# Reading a nanobody interface on CutA

The target is the divalent-cation tolerance protein CutA from the Microgenomates group. Its binding site here consists of two helical stretches and an adjoining loop, where charged and nonpolar side chains lie close together.

Target sequence: MITGRRSVTMYYQVFVSAENQTQANDIVEVIVGKKLASGGMITHGPSRFWWKGKIASVDYYNISLFTIEKKYRDLENEVRRISPEEVSMIWRIPLDANPEFFKWIDQSLA

Starting nanobody: QVQLVETGGGLVQPGGSLRLSCTASGFTFSYYRMNWVRQAPGKGLEWLSGISIILGTTYYADSVKGRFTISRDNAKNTLYLQMNSLQPDDTAVYFCAREDYVKGRRIFDYWGQGTQVTVSS

A model of the two together, with the target as the first chain:
């Protein structure tokens, strides 16, 4: 049994889908404004998805956000509440980065 | 327990000025876009102005642009509307409203009770 576990802050890059620029901007404003993420970057481009038995061809948006473990559940729940999409794409990957970047994330989310 | 309370209304002559305040309680004021809306006698609701969260970007209806200025003081949980060059058709009850974003739509989920502004000679 491991009983002396050290506390470690887990950092994540979180990705959230959006259907257009206005929706992406609105999602970022809520999530960053409520301090659920330290910042957000929006990209978009030609995309292809299997959707209801066919390939959908769309110009689609991807929001990249930076956060910590203890904020992630609230971030996901808020995106589910505010996004109009039938299936919101919400996922995270572990973030390993320079110390100054981690410090900025921590300070932004305090 | 969300509350919004407007103050600063009153009687003013045409061409005059008033500053309205809206004091917020029961929620984290800085997390929400805030708006001013008015209702003239016998008329529907008219959106006037809004202010964003992160950048403090201000938005105005064409009918008030250049005459009204929205601002906020997050430390005091207070929203302001500076109204200049008031005319009789600005006579209305003025409400502050909290904006929420739900399923891709902006909605006004909480409103104050309003403050009366009357512009008359």
């Amino acid at each position: 049994m491991i009983t002396g576990r050290r506390s470690v802050t887990m950092y994540y890059q979180v990705f959230v889908s959006a259907e257009n620029q206005t929706q992406a901007n609105d999602i970022v404003e809520v999530i960053v404004g409520k301090k659920l993420a330290s910042g957000g970057m929006i990209t978009h481009g030609p995309s292809r998805f299997w959707w209801k038995g066919k390939i959908a061809s769309v110009d689609y948006y991807n929001i990249s956000l930076f956060t910590i473990e203890k904020k992630y559940r609230d971030l996901e729940n808020e995106v589910r509440r505010i996004s109009p999409e039938e299936v919101s794409m919400i996922w995270r990957i572990p973030l390993d980065a320079n110390p100054e970047f981690f410090k900025w994330i921590d300070q932004s989310l305090a | 327990q969300v509350q919004l309370v407007e103050t600063g209304g009153g009687l003013v002559q045409p061409g005059g000025s008033l500053r309205l305040s809206c004091t917020a309680s029961g929620f984290t004021f800085s997390y929400y876009r805030m708006n001013w809306v008015r209702q003239a006698p016998g008329k529907g609701l008219e959106w006037l102005s809004g202010i964003s969260i992160i950048l403090g970007t201000t938005y105005y209806a064409d009918s008030v642009k250049g005459r009204f200025t929205i601002s906020r003081d997050n430390a005091k949980n207070t929203l302001y509307l500076q109204m200049n060059s008031l005319q009789p058709d600005d006579t209305a009850v003025y409400f502050c409203a909290r904006e929420d974003y739900v399923k891709g739509r902006r909605i006004f989920d909480y409103w104050g009770q309003g403050t009366q502004v009357t512009v008359s000679s």

On the target, one stretch runs from D26 to K34, and the other from E78 to I82, followed by loop residues S83 and P84. The nanobody meets them with its three binding loops, CDR1, CDR2 and CDR3. Numbering is sequential along each chain and follows no antibody scheme.

Each step alters the current lead, the best design so far, and is compared with it. All structures and binding effects are computed estimates that only experiments could confirm.

## 1. R106W

In CDR3, R106 forms a salt bridge with target D26. What happens when R106W trades that charge for a large aromatic ring?

The variant ranks better and becomes the current lead. W106 hydrogen-bonds to target D26 and lies against D26, E29 and V30, while binder Y31 gains a hydrogen bond to the backbone of target K34. Tryptophan probably helps by covering more of the helix while keeping a polar link.

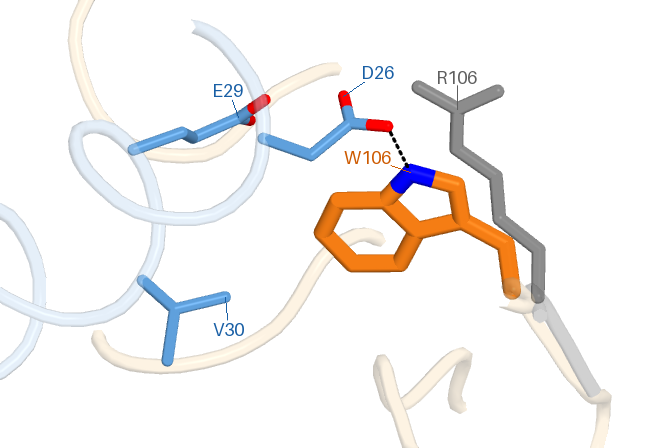
R106W beside target D26, E29 and V30, with the old side chain gray, the new one orange and target residues blue. Each close-up shows one of several predicted models, with close polar atoms joined by dashes; only those that persist from model to model count as bonds in the text.

## 2. V102D and K103M

In CDR3, V102 only grazes target R81 and I82, while K103 hydrogen-bonds to the backbone of target R80, R81 and I82. How do V102D and K103M fare together?

They score below the current lead. D102 gains a salt bridge with target R81, but M103 keeps only the backbone bond to I82. The lost bonds may outweigh the new charge pair, though neither substitution is tested alone.

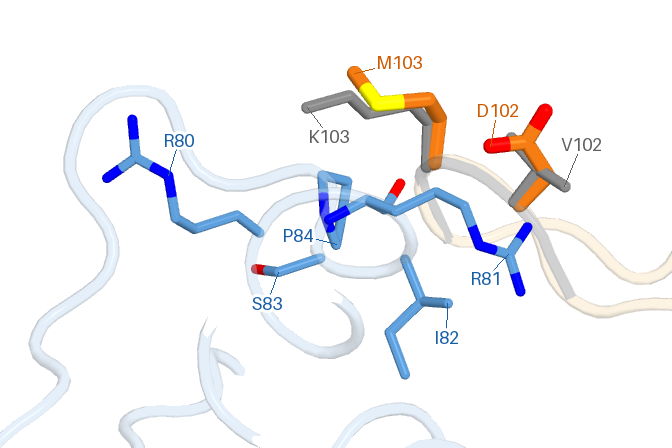
V102D and K103M near target R80 through P84.

## 3. Y31V

Y31 in CDR1 rests against target K34 and hydrogen-bonds to its backbone. What does the smaller side chain of Y31V do here?

Predicted binding is far weaker. V31 touches target G33 and K34, but the hydrogen bond is gone. Nonpolar contact alone seems a poor replacement for tyrosine's reach and hydroxyl group.

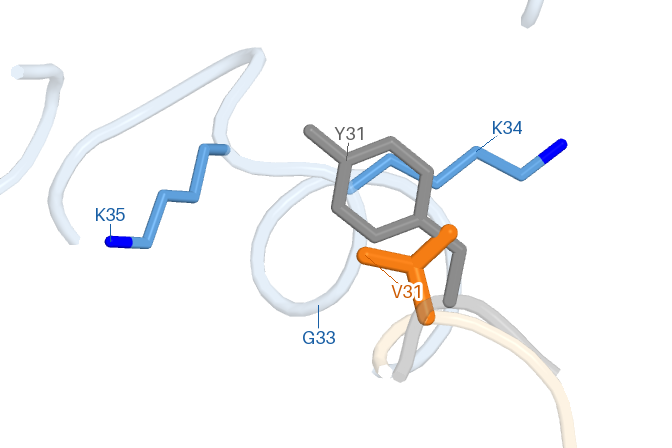
Y31V beside target G33, K34 and K35.

## 4. D100Q and Y101L

In CDR3, D100 forms a salt bridge with target R81, and Y101 sits against target D26, V30 and I82. Where do D100Q and Y101L leave the design?

It ranks about the same, so the current lead stays. Q100 replaces the salt bridge with a hydrogen bond, while L101 keeps tyrosine's partners and adds a backbone hydrogen bond to target R81. Both substitutions could be neutral, or their effects could cancel.

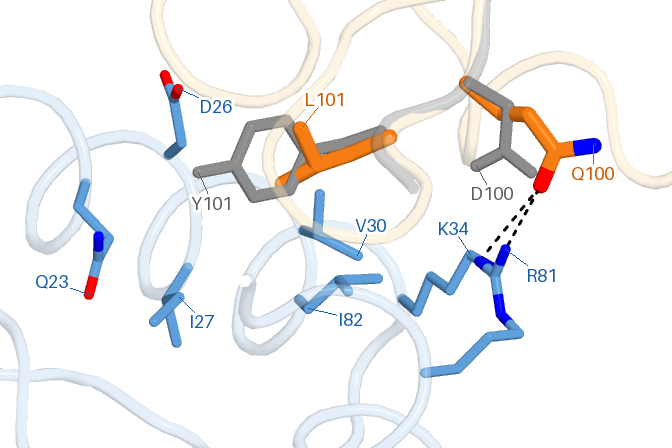
D100Q and Y101L with target residues including D26, V30, R81 and I82.

## 5. W106L

Binder W106 covers target D26, E29 and V30 and hydrogen-bonds to D26. How does another hydrophobic residue compare, in W106L?

By the model, this variant is far less likely to bind. L106 scarcely reaches target D26, and binder R33 loses its salt bridge with target E29. Hydrophobicity is apparently insufficient without the ring's breadth or its hydrogen-bond donor.

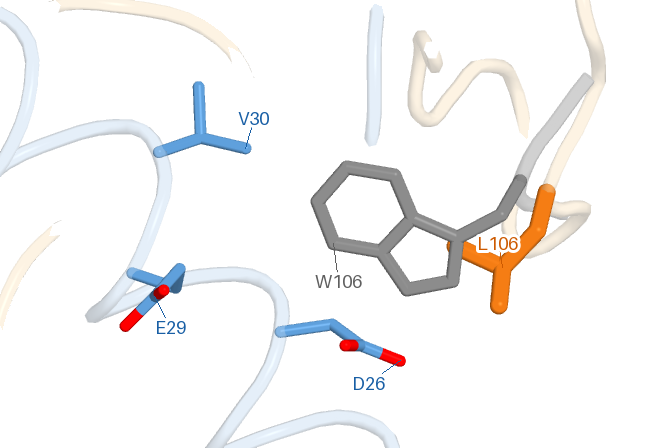
W106L opposite target D26, E29 and V30.

## 6. S52A and W106Y

S52 in CDR2 lightly brushes target E29, which binder W106 also contacts, along with D26 and V30. What follows from pairing S52A with the aromatic exchange W106Y?

The pair ranks far worse. A52 still brushes target E29, and Y106 keeps a hydrogen bond to D26 but no longer covers E29 or V30. Binder R33 also loses a salt bridge with target D26. Reduced coverage is a plausible cause, although S52A may contribute.

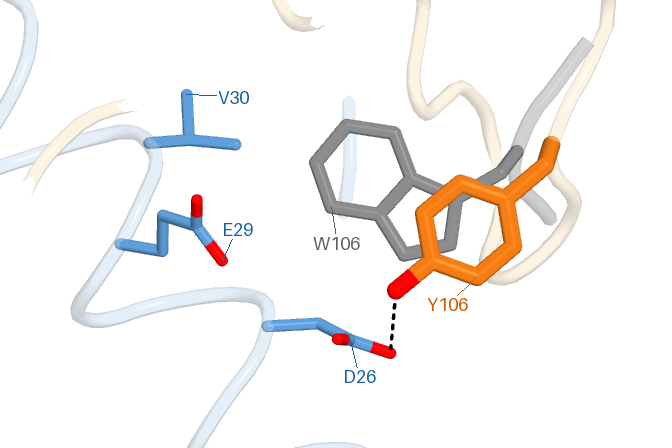
W106Y next to target D26, E29 and V30.

## 7. W106N

Asparagine can donate a hydrogen bond, as binder W106 does to target D26. What should we expect from W106N?

Predicted binding is weaker. N106 makes only marginal contact with target D26, probably because it is too short. Of the residues tried here, only tryptophan spans this patch of helix, and it stays in the current lead.

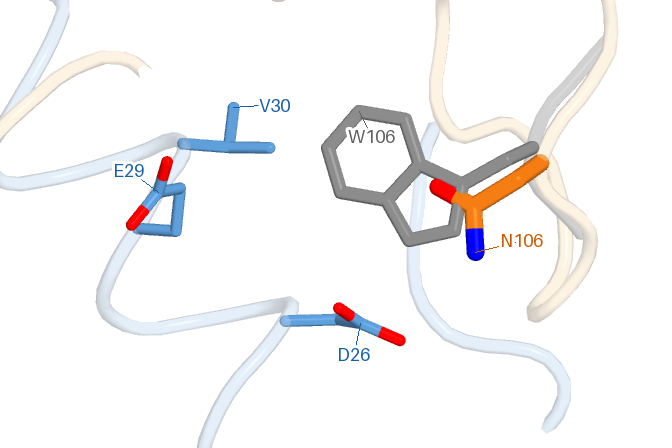
W106N facing target D26, E29 and V30.

## 8. G104L

The backbone of G104 in CDR3 hydrogen-bonds to that of target I82. What happens when G104L gives it a side chain?

The design scores below the current lead. L104 keeps the bond and adds contact with target Q23 and S83, so the contacts do not explain the result. Perhaps the loop depends on glycine's conformational freedom.

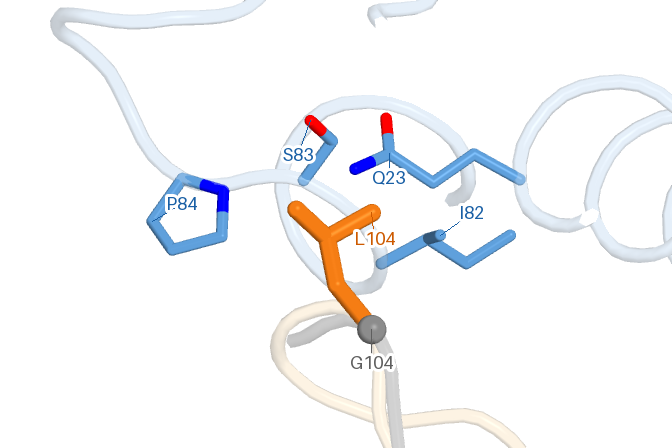
G104L among target Q23, I82, S83 and P84.

## 9. Y32W

Y32 in CDR1 leans on target K34. Does the larger ring of Y32W change anything?

Predicted binding is essentially unchanged, and the substitution is not carried forward. W32 meets the same lysine, suggesting that either ring can supply this contact.

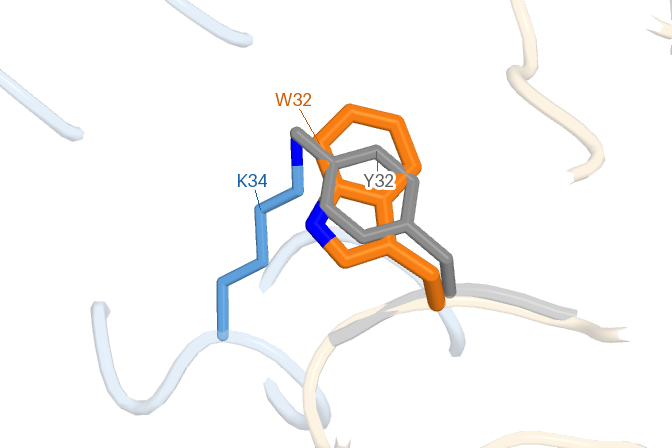
Y32W alongside target K34.

## 10. Y31E and Y32W

Binder Y31 and Y32 both touch target K34, with Y31 also bonding to its backbone. How does the design respond when Y31E puts an acid near that lysine, together with Y32W?

It ranks worse. Both new residues touch target K34, but no salt bridge forms and the hydrogen bond disappears. Since Y32W alone makes little difference, Y31E is the likelier cause. Neighboring opposite charges do not necessarily pair.

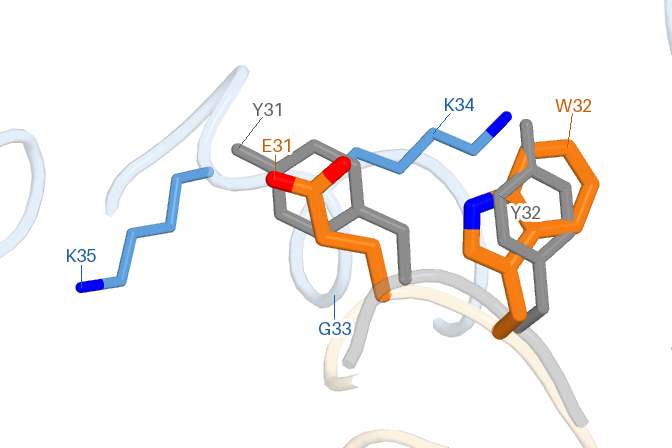
Y31E and Y32W near target G33, K34 and K35.

## 11. Y101L

Binder Y101 reaches both helical stretches, at target D26, V30 and I82. What does Y101L do with binder D100 left in place?

This variant scores above the current lead and replaces it. L101 keeps those partners and gains a backbone hydrogen bond to target R81. Leucine may fit the nonpolar V30 and I82 surface more comfortably, letting the loop settle. In hindsight, D100Q probably offsets this benefit in step 4.

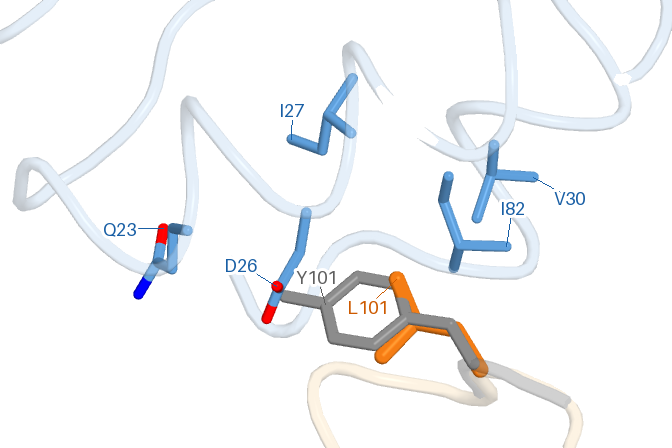
Y101L with target Q23, D26, I27, V30 and I82.

## 12. I53F

I53 in CDR2 lies against target E29 and G33, and its backbone hydrogen-bonds to E29. How does the bulkier I53F fare?

The model makes it less likely to bind. F53 touches the same residues but loses the hydrogen bond, and binder R33 loses its salt bridge with target D26. The ring may nudge the backbone out of position.

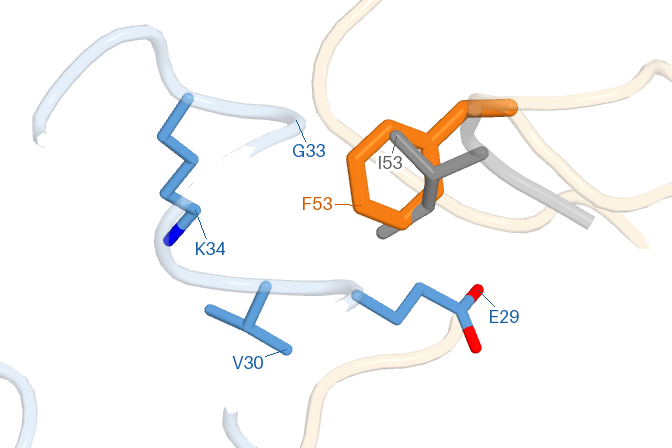
I53F beside target E29, V30, G33 and K34.

## 13. Y31Q and I53H

Binder Y31 and I53 both contact target G33, and they hydrogen-bond to K34 and E29, respectively. What comes of the polar pair Y31Q and I53H?

The design ranks far worse. Q31 preserves the bond to the target K34 backbone, but H53 loses the bond to E29, and neither covers G33. The salt bridge from binder R33 to target D26 also goes. Close fit around G33 may matter, though the two effects cannot be separated.

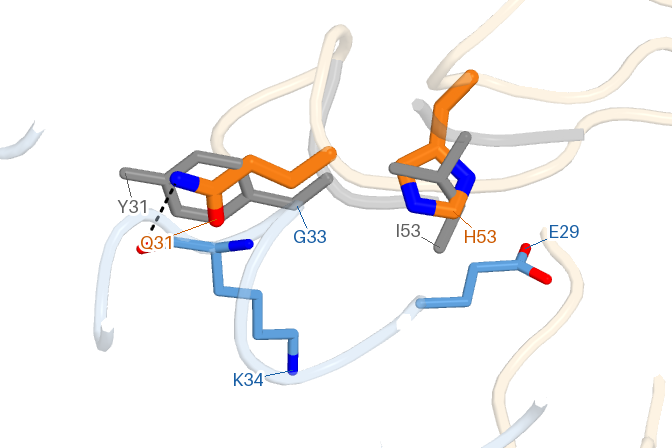
Y31Q and I53H around target E29, G33 and K34.

## 14. I53V and D100A

Binder I53 meets target E29 and G33, while binder D100 pairs with target R81. What happens when I53V and D100A shorten both side chains?

The variant scores far below the current lead. The model cannot place it reliably on the target, so its contacts are unknown. Trimming contacts to both helical stretches at once may leave too little to orient the nanobody.

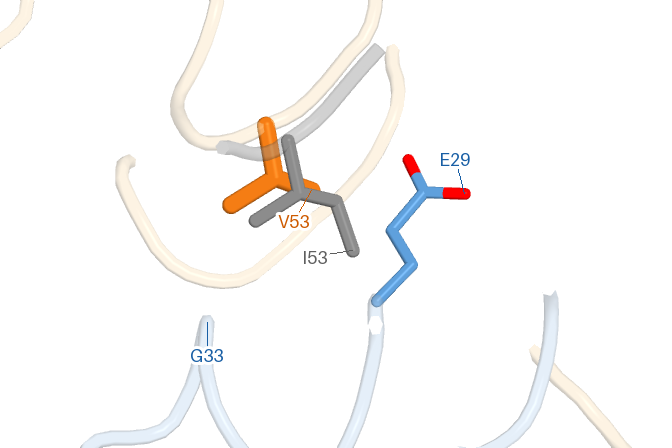
I53V near target E29 and G33, with the variant laid onto the earlier design's pose.

## 15. S52E and I54L

In CDR2, S52 skims target E29 and I54 rests against it. Where do S52E and I54L, an added acid and a reshaped hydrophobic side chain, take the design?

Predicted binding is stronger, and both substitutions enter the current lead. L54 reaches target V32 as well as E29, E52 lies against E29, and binder W106 regains a contact with E29 lost in step 11. Improved packing may outweigh the repulsion between the neighboring glutamates, but neither substitution can be credited alone.

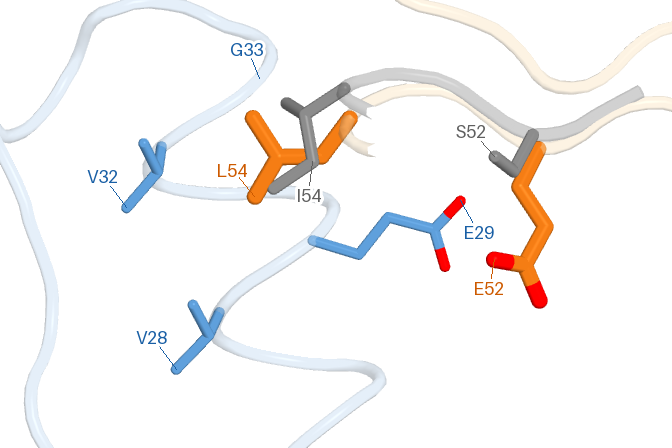
S52E and I54L beside target V28, E29, V32 and G33.

## 16. R33A and L54P

R33 in CDR1 forms salt bridges with target D26 and E29, and binder L54 contacts target E29 and V32. What is the effect of R33A with L54P?

By the model, binding becomes far less likely, and no dependable arrangement of the complex emerges. Alanine cannot pair with the target's acids, and proline may distort CDR2. Either could account for the drop.

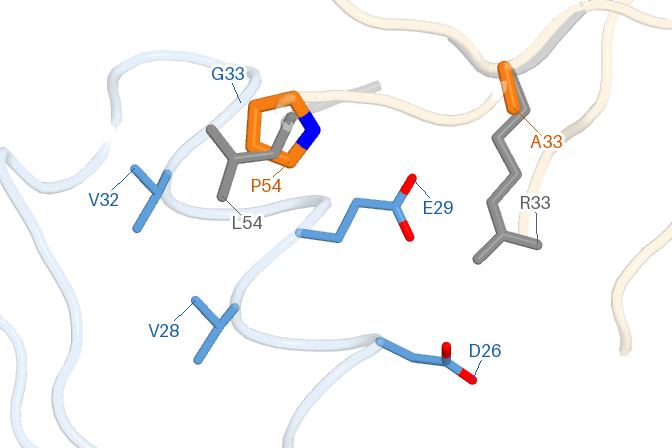
R33A and L54P near target D26, E29 and V32, with the variant laid onto the earlier design's pose.

## 17. Y31F and G104Y

Binder Y31 touches target G33 and K34 and bonds to the K34 backbone, while binder G104 bonds to the backbone of target I82. What if Y31F removes a hydroxyl and G104Y adds a ring?

The combination ranks worse. F31 loses the hydrogen bond and the G33 contact. Y104 spreads over target Q23, I27, I82 and S83, but binder L101 and K103 lose hydrogen bonds to target R81 and R80, respectively. The added surface seems not to repay these losses.

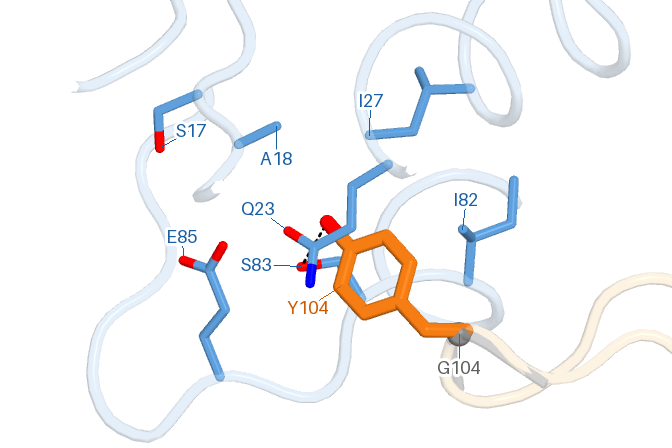
G104Y amid target residues including Q23, I27, I82 and S83.

## 18. E52R and K103W

Binder E52 sits against the like-charged target E29, and binder K103 bonds to the target backbone from R80 to I82. How does the charge reversal E52R fare alongside K103W?

Predicted binding is weaker. R52 hardly contacts target E29 and forms no salt bridge with it. W103 keeps the backbone pairing with target R81 and I82 but loses the bond to R80. Either loss could be responsible.

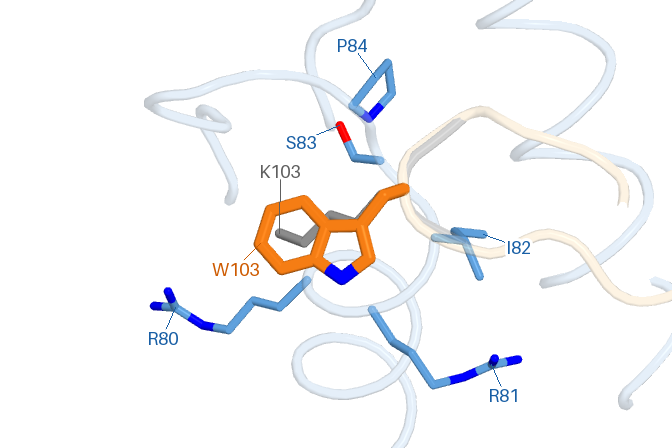
K103W along target R80 through P84.

## What this target wants from a binder

The best design overall comes from step 15. It carries S52E, I54L, Y101L and R106W, ranks far better than the start and has a confidently predicted interface.

Final nanobody: QVQLVETGGGLVQPGGSLRLSCTASGFTFSYYRMNWVRQAPGKGLEWLSGIEILLGTTYYADSVKGRFTISRDNAKNTLYLQMNSLQPDDTAVYFCAREDLVKGRWIFDYWGQGTQVTVSS

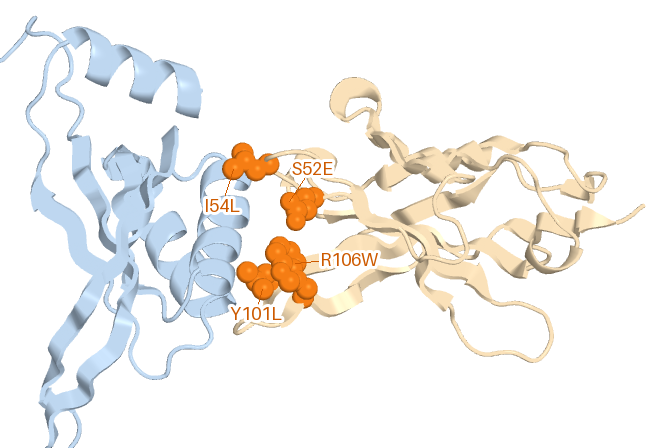
The final complex, with the target pale blue, the binder pale orange and side chains that differ from the start as orange spheres.

Along the target helix from D26 to K34, the predictions favor close packing combined with polar links. On the binder, that means tryptophan at 106 for breadth and a hydrogen bond, tyrosine at 31 to reach the target backbone, and isoleucine at 53. Binder R33 complements the target's acids, and E52 with L54 is favored, though these positions are varied only in paired substitutions. Position 32 accepts tyrosine or tryptophan.

Toward target R80 through I82, the predictions favor a CDR3 that preserves its backbone hydrogen bonds, with leucine at 101, glycine at 104 and probably aspartate at 100 and lysine at 103.

They argue against smaller residues at binder position 106, bulky ones at 104, rings at 53 and replacing the tyrosine at 31. Extra contact or a nearby opposite charge does not ensure stronger predicted binding, especially when existing hydrogen bonds are lost in exchange.